The target, a co-chaperone DjlA N-terminal domain-containing protein from Flammeovirga, had the sequence: MIADTAHLNEFSYNEKLSFTKVLENMIHADCKVEDEEILYFEEFKKRINLNDEYVIEAKNMETQKCIDILKYMSNAKKQIVYESLIELANADNEFHPNEKVLIDNICQLIKYTP

The starting binder, a 121-residue nanobody (VHH), had the sequence: QVQLVETGGGLVQPGGSLRLSCAASGFDFDYHSMGWARQVPGKGLEWVSYITLQGTAEYQDSVKGRFTISRDNAKSTVYLQMNSLKPEDTAVYYCATVRLLFLGLEGMASWGQGTQVTVSS

The two are predicted to dock like this:
Amino acid sequence: MIADTAHLNEFSYNEKLSFTKVLENMIHADCKVEDEEILYFEEFKKRINLNDEYVIEAKNMETQKCIDILKYMSNAKKQIVYESLIELANADNEFHPNEKVLIDNICQLIKYTP
Amino acid sequence: QVQLVETGGGLVQPGGSLRLSCAASGFDFDYHSMGWARQVPGKGLEWVSYITLQGTAEYQDSVKGRFTISRDNAKSTVYLQMNSLKPEDTAVYYCATVRLLFLGLEGMASWGQGTQVTVSS
Repeated sequence: MIADTAHLNEFSYNEKLSFTKVLENMIHADCKVEDEEILYFEEFKKRINLNDEYVIEAKNMETQKCIDILKYMSNAKKQIVYESLIELANADNEFHPNEKVLIDNICQLIKYTP
Repeated sequence: QVQLVETGGGLVQPGGSLRLSCAASGFDFDYHSMGWARQVPGKGLEWVSYITLQGTAEYQDSVKGRFTISRDNAKSTVYLQMNSLKPEDTAVYYCATVRLLFLGLEGMASWGQGTQVTVSS
């Protein structure tokens, strides 16, 4: 399953919020925000196609709720989330150690083995 | 520098087979999804197949069941096995890195130089 517009539409509203939250956390993981990561996130928000306030709602979502929603998704949806985190982290062709650690931690919390 | 070098193209009769290879260098191959696109004469560029970093494959409808994409991370190489070739498969085939978020050709970022496949009797 590939993270395209058709597959993202299979995510529920709360799953879209949780997905958005983990991508935003990745962008801020290493104190430097790269232009390519910003462009990736903007395209992601466009393809999610929700109202302007959903990013704020995602940011305000409780972390444990976010983890629980992601944890109980299908493996196919977890794969999409994982691959999008990797794509974001590699947006400028540099995969930083802090981002690798964060992705590994997210995988452990949501019970996804890549 | 990202480098993608396609090989394996050539002239083949309808119903024949070819295997394309794409040797990659200059980036962390294991963390990139990869894909194939083709430039068909008299028609635009179109995506053919993707393979995710975890090995999940997707295909354009016109090649499903005939083409198989695969990857060998140890060799930093992507393959396209093309069976039951038809004259309409004649094209220049390009290997590319893929960002799965972007649909179709928009997801293809770094490109090889291409290899010609000609299917003709």

The site was largely helical. On the target, Tyr40, Glu43, Phe44 and Arg47 faced the nanobody's third complementarity-determining region (CDR3), which also reached Glu87. Target residues Gln79, Tyr82 and Glu83 faced CDR2, while Ile86, Asn90 and the loop residue Phe95 met CDR1. Numbering runs sequentially along each chain and follows no antibody scheme.

None of these binders was made or assayed, and all structures and binding effects were computed. At each step, a script introduced one or more mutations into the parent, the best design up to that point.

The first step combined R99K/F102I in CDR3, after which binding was predicted to be weaker. In the parent, Arg99 only grazed target Tyr40 and Glu87, whereas Phe102 lay against target Tyr40 and Glu43. The variant could not be placed reliably on the target. Branched isoleucine may have been a poor substitute for a flat ring beside a tyrosine, but the effects of the two mutations could not be separated. Neither was kept.

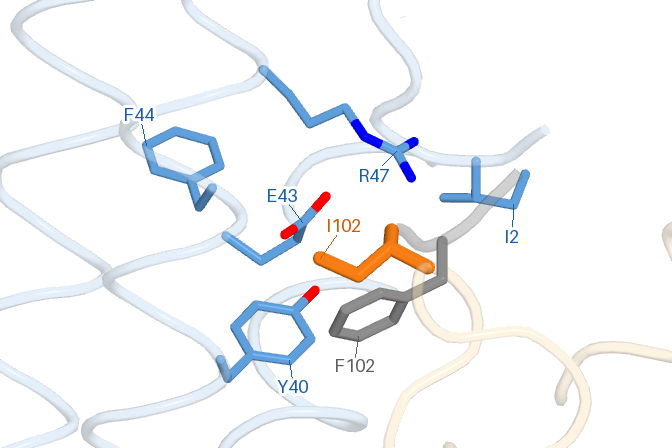
F102I near target Tyr40, Glu43 and Phe44, with the old side chain in gray, the new one in orange and target residues in blue. Only one of the repeated predictions is pictured each time, with dashes for its possible hydrogen bonds; only those that persist from model to model count as bonds in the text.

After Q54L in CDR2, the modeled interface was plausibly about as stable as before. Binder Gln54 had rested against target Tyr82 and Pro114 and formed hydrogen bonds to Glu83 and Tyr112. Leucine gave up those bonds and instead packed against target Gln79, Tyr82, Glu83 and Pro114. Added nonpolar contact apparently offset the lost polar interactions, and the parent was retained.

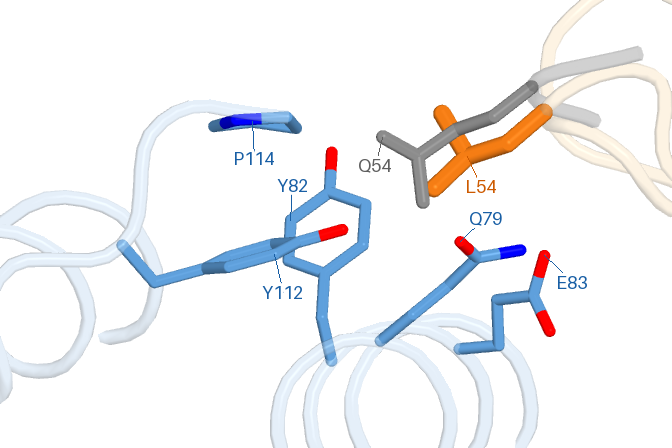
Q54L among target Gln79, Tyr82, Glu83, Tyr112 and Pro114.

With E58Q/L100G, spanning CDR2 and CDR3, predicted binding of the target deteriorated. Binder Glu58 had scarcely reached target Met1, but Leu100 had contacted target Ile2 and made a backbone hydrogen bond to Glu87. No dependable binding geometry emerged for the variant, which was discarded. Glycine removes the side chain and frees the backbone, so it may have loosened CDR3, although the loss of charge at position 58 could also have contributed.

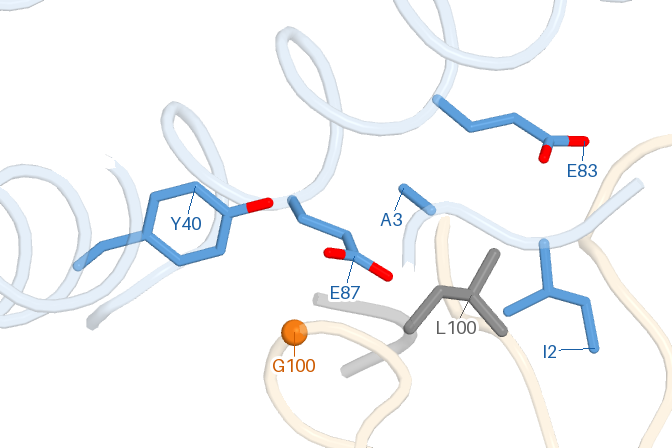
L100G near target Ile2 and Glu87, with the variant laid onto the parent's pose.

For the L101M variant, the interface was predicted to bind worse. In CDR3, Leu101 had nestled among target Tyr40, Glu43, Phe44 and Arg47, with its backbone hydrogen-bonded to Arg47 and Glu87. Methionine is also hydrophobic but is more flexible, and it may have been harder to order in this version of the loop. The variant's placement was too uncertain to confirm this, and the parent stood.

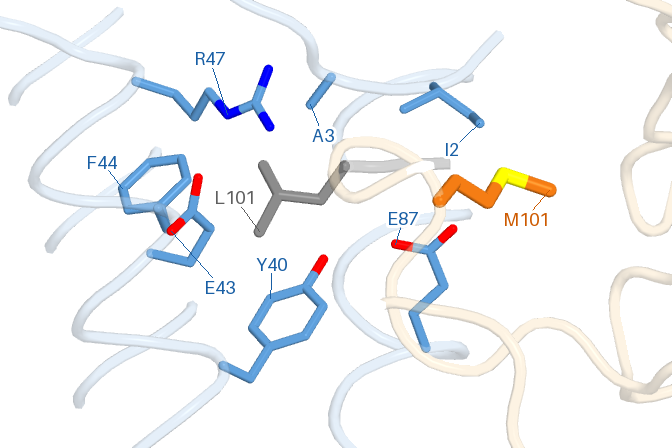
L101M beside target Tyr40, Glu43, Phe44, Arg47 and Glu87.

The next step was L101M/L103T, and its predicted outcome was a large gain of affinity. Binder Met101 reproduced the packing and backbone hydrogen bonds of the leucine it replaced. Further along CDR3, Leu103 had pressed against target Asp4 and Arg47, whereas the smaller, polar Thr103 only brushed Glu43 and Arg47. Since L101M alone had been unfavorable, threonine made the difference in the presence of Met101, perhaps by removing a hydrophobic group from charged surroundings. Whether it needed the methionine remained unknown. The double mutant became the parent.

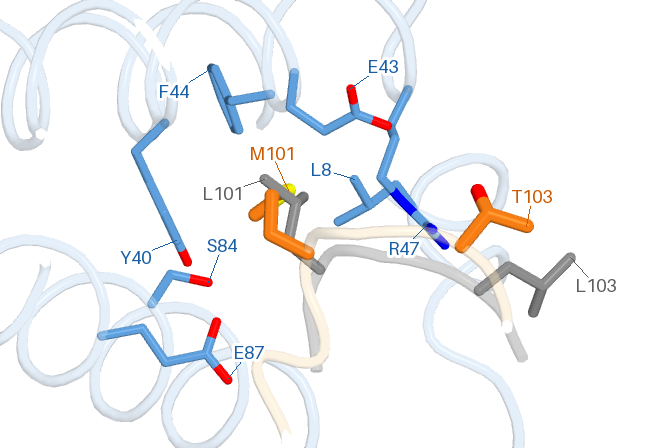
L101M/L103T with target Leu8, Tyr40, Glu43, Phe44, Arg47 and Glu87.

When Y31E/Q54N was modeled, the complex was strongly destabilized. In CDR1, Tyr31 had covered target Ile86 and Phe95 while its backbone bonded to Asn90, and binder Gln54 had still reached target Glu83 and Tyr112. The variant adopted no well-defined pose and was dropped. Glutamate would bring a charge to a hydrophobic patch, and the shorter asparagine might not span glutamine's hydrogen bonds, so either mutation could have been responsible.

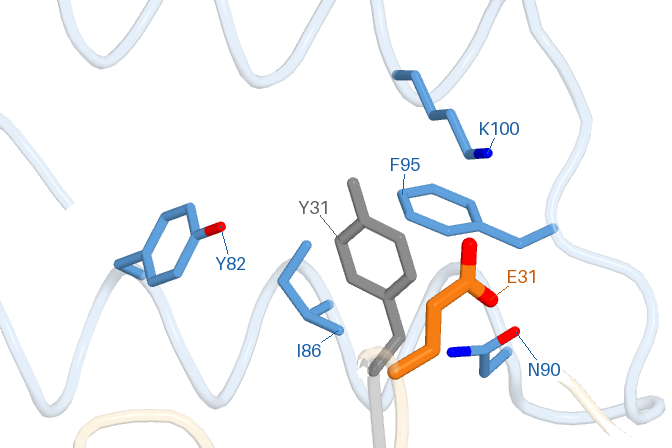
Y31E near target Ile86, Asn90 and Phe95, with the variant laid onto the parent's pose.

Binding after Y50H in CDR2 was predicted to be about the same. Tyr50 had made only glancing contact with target Ile2, Ala3 and Asp4, and the smaller histidine ring settled against target Met1. This exchange of contacts along the target's N-terminal loop seemed to matter little on its own, and the parent was unchanged.

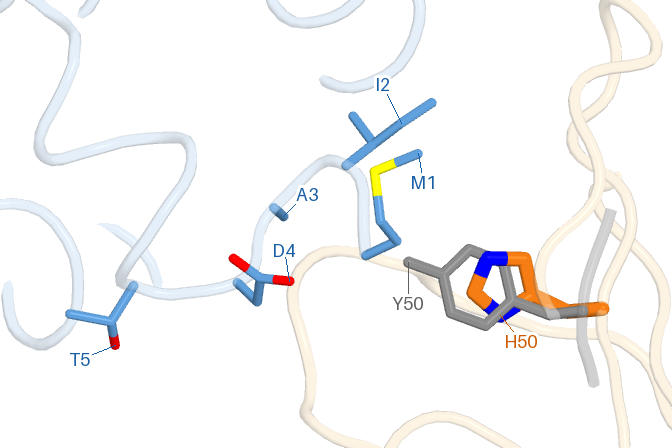
Y50H alongside target residues Met1 through Thr5.

With the pair Y50H/Q54L, the modeled interface was plausibly more stable. Binder His50 held no persistent contact with the target. Leu54 again traded glutamine's hydrogen bonds for packing across target Gln79, Tyr82, Glu83 and Pro114, but this time its backbone also bonded to Glu83. Because Y50H alone had been neutral in the same parent, the gain depended on adding leucine, which probably suited the tyrosine and proline rings. Q54L had itself been neutral in the starting design, so its value appeared to depend on the surrounding sequence. Both mutations were carried forward.

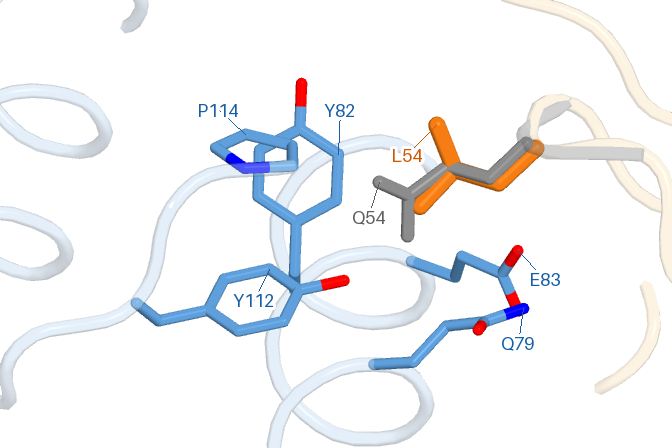
Q54L with target Gln79, Tyr82, Glu83, Tyr112 and Pro114.

After T52Y in CDR2, computed binding of the target deteriorated sharply. Thr52 had both touched target Glu83 and formed a hydrogen bond to it, a role suited to a short side chain with a hydroxyl group. Tyrosine carries its hydroxyl much farther out, on a ring that probably did not fit. No credible complex was obtained, and threonine stayed.

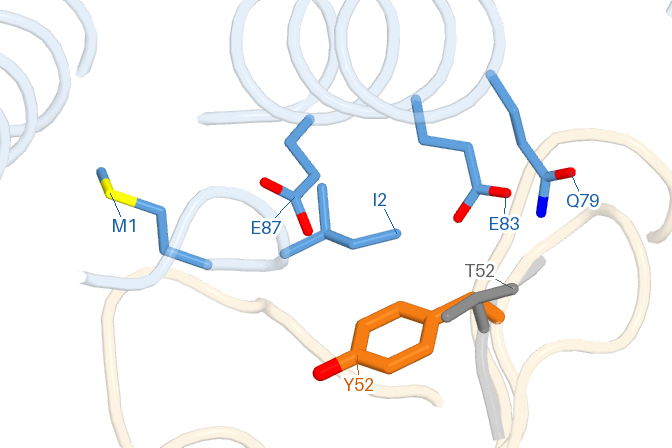
T52Y near target Gln79, Glu83 and Glu87.

For the F102N variant, the interface was expected to bind far worse. The packing of binder Phe102 against target Tyr40 and Glu43 disappeared, and asparagine instead hydrogen-bonded to the backbone of target Ile2 and contacted Asp4. The binder shifted, bringing its Met101 against Ile2 as well. These new contacts apparently could not replace an aromatic ring that had helped position CDR3 on the helix. The mutation was rejected.

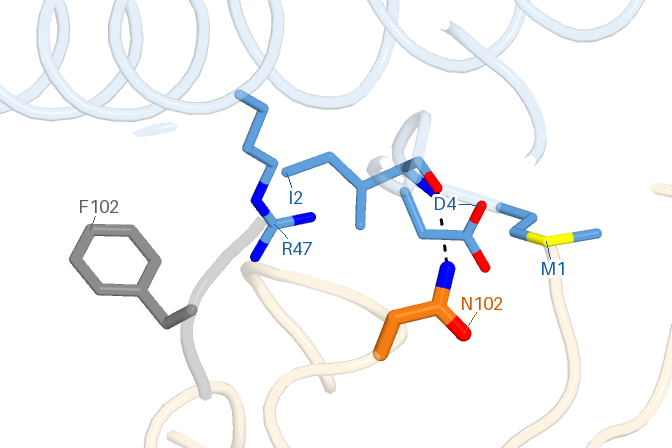
F102N near target Met1, Ile2, Asp4 and Arg47, with the parent binder laid onto the new pose.

L53Y in CDR2 followed, with a large loss of affinity as the predicted outcome. Like leucine, tyrosine packed against target Glu83 and Ile86, and it added a hydrogen bond to the Glu83 backbone. Binder His32 gained contact with target Asn90 and a hydrogen bond to Asn93, and binder Leu100 met target Ile2. However, binder Thr52 lost both its packing and its hydrogen bond with Glu83, and Leu54 lost its backbone bond to the same residue. The larger ring seemed to disrupt interactions worth more than those it created, so Leu53 was retained.

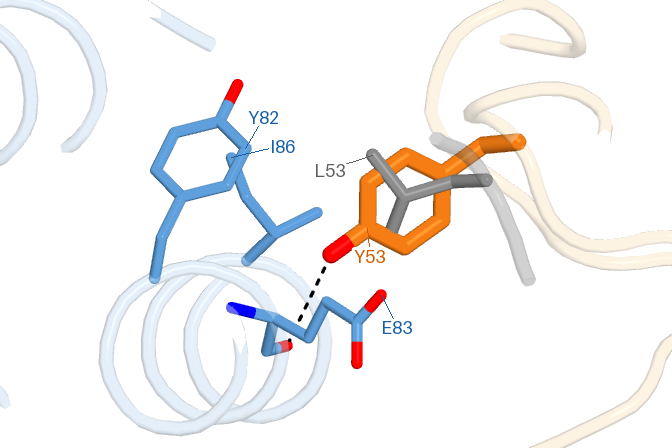
L53Y against target Tyr82, Glu83 and Ile86.

When L54Y/R99F was modeled, the complex was markedly destabilized. In the parent, Leu54 had fitted against the target surface around Tyr82 and Pro114, while Arg99 had lain at the fringe of target Glu87 and Ala91. The variant had no trustworthy placement and was set aside. Tyrosine may have crowded CDR2, or phenylalanine may have removed a useful positive charge near an acidic residue, but neither mutation was examined alone.

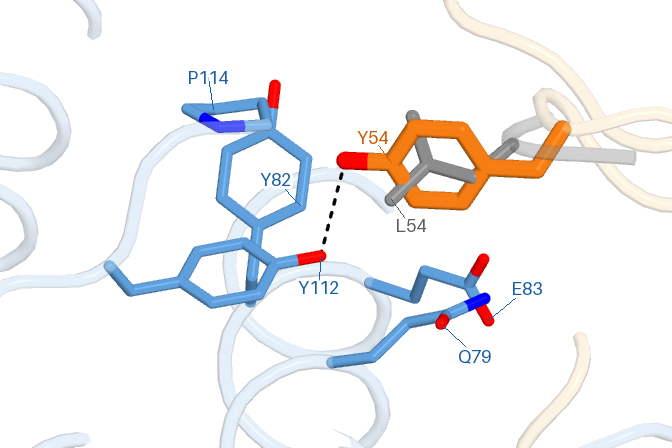
L54Y among target Gln79, Tyr82, Glu83, Tyr112 and Pro114.

Binding after L100V in CDR3 was predicted to be stronger. Leu100 had packed against target Glu87 and bonded to it through the backbone. Valine preserved the hydrogen bond but relinquished the packing, and binder Arg99 now lay against Glu87. A compact, β-branched residue may have steadied the loop while letting the arginine approach the acidic side chain. This variant became the parent.

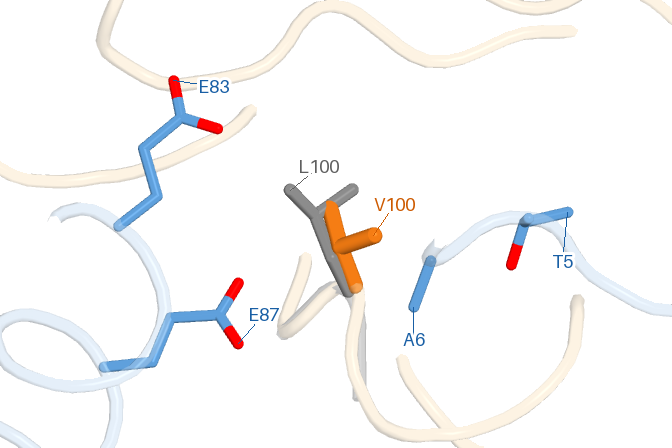
L100V with target Thr5, Ala6, Glu83 and Glu87.

After L53A/E58Q in CDR2, the computed interface was plausibly much less stable. Leu53 had contacted target Glu83 and Ile86, and in this parent Glu58 both touched and hydrogen-bonded to target His7. Alanine would remove most of the hydrophobic contact, while neutral glutamine might partner histidine less well. With the variant's pose unresolved, the loss could not be assigned to either mutation, and both were abandoned.

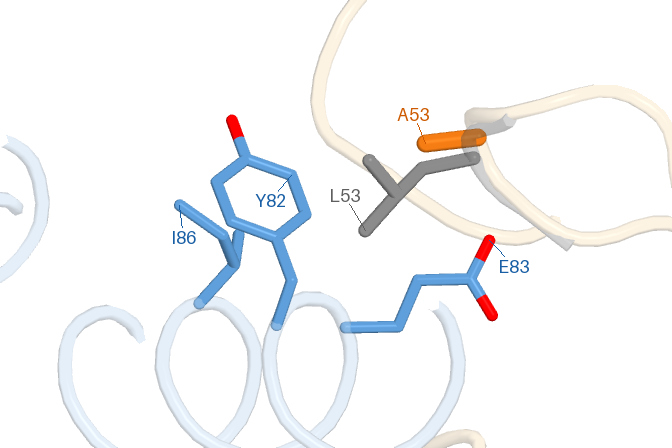
L53A near target Tyr82, Glu83 and Ile86, with the variant laid onto the parent's pose.

With F102H, predicted binding of the target deteriorated severely. Binder Phe102 had still rested on target Tyr40 and Glu43, whereas the histidine variant yielded no convincing arrangement. Histidine is aromatic but smaller and more polar. Together with the asparagine result, this suggested that the position needed a broad hydrophobic face, and phenylalanine was kept.

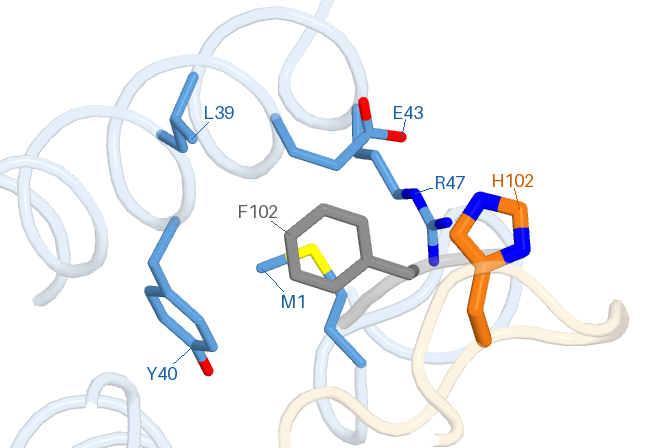
F102H beside target Leu39, Tyr40, Glu43 and Arg47.

For the V100K variant, the interface was predicted to bind much worse. Val100 had engaged target Glu87 through its backbone, and no reliable pose was found with lysine. Although a positive charge might seem suited to an acidic neighbor, the long, flexible side chain may have disturbed that bond or competed with binder Arg99. Valine remained.

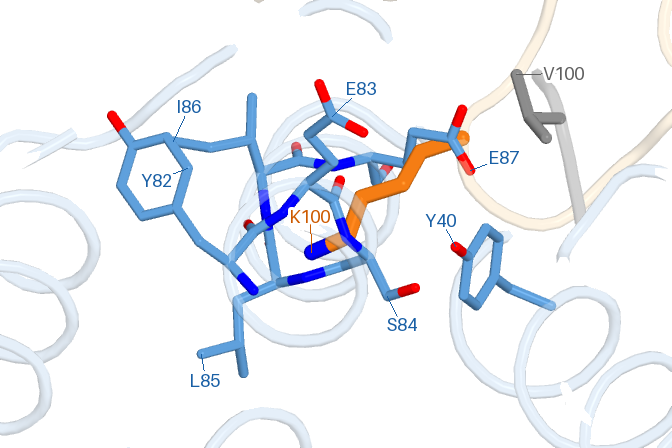
V100K near target Tyr40, Glu83, Ser84 and Glu87, with the variant laid onto the parent's pose.

The best design overall carried Y50H/Q54L/L100V/L101M/L103T. Its interface was modeled with confidence, and it was predicted to bind far better than the starting nanobody.

Its sequence was: QVQLVETGGGLVQPGGSLRLSCAASGFDFDYHSMGWARQVPGKGLEWVSHITLLGTAEYQDSVKGRFTISRDNAKSTVYLQMNSLKPEDTAVYYCATVRVMFTGLEGMASWGQGTQVTVSS

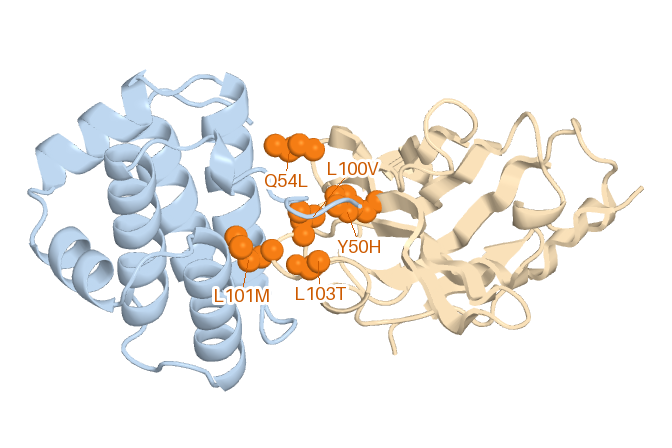
The whole final complex, with the target in pale blue, the binder in pale orange and side chains that differ from the start as orange spheres.

Taken together, the predictions favored a binder that held target Glu83 and Glu87 with hydrogen bonds and covered the neighboring surface with hydrophobic side chains of suitable size. In CDR2, this meant a small hydroxyl-bearing Thr52 and aliphatic Leu53 and Leu54, the last favored in combination with His50. In CDR3, it meant a compact Val100 beside Arg99, Met101 against target Tyr40 and Phe44 when accompanied by the small polar Thr103, and a nonpolar aromatic ring at Phe102. In CDR1, Tyr31 covered target Ile86 and Phe95, although its contribution was never isolated.

The predictions disfavored bulky tyrosines at binder positions 52 and 53, polar replacements for Phe102, and lysine or possibly glycine at position 100. They also weighed against new hydrogen bonds won at the cost of CDR2's hold on target Glu83 or CDR3's packing against target Tyr40.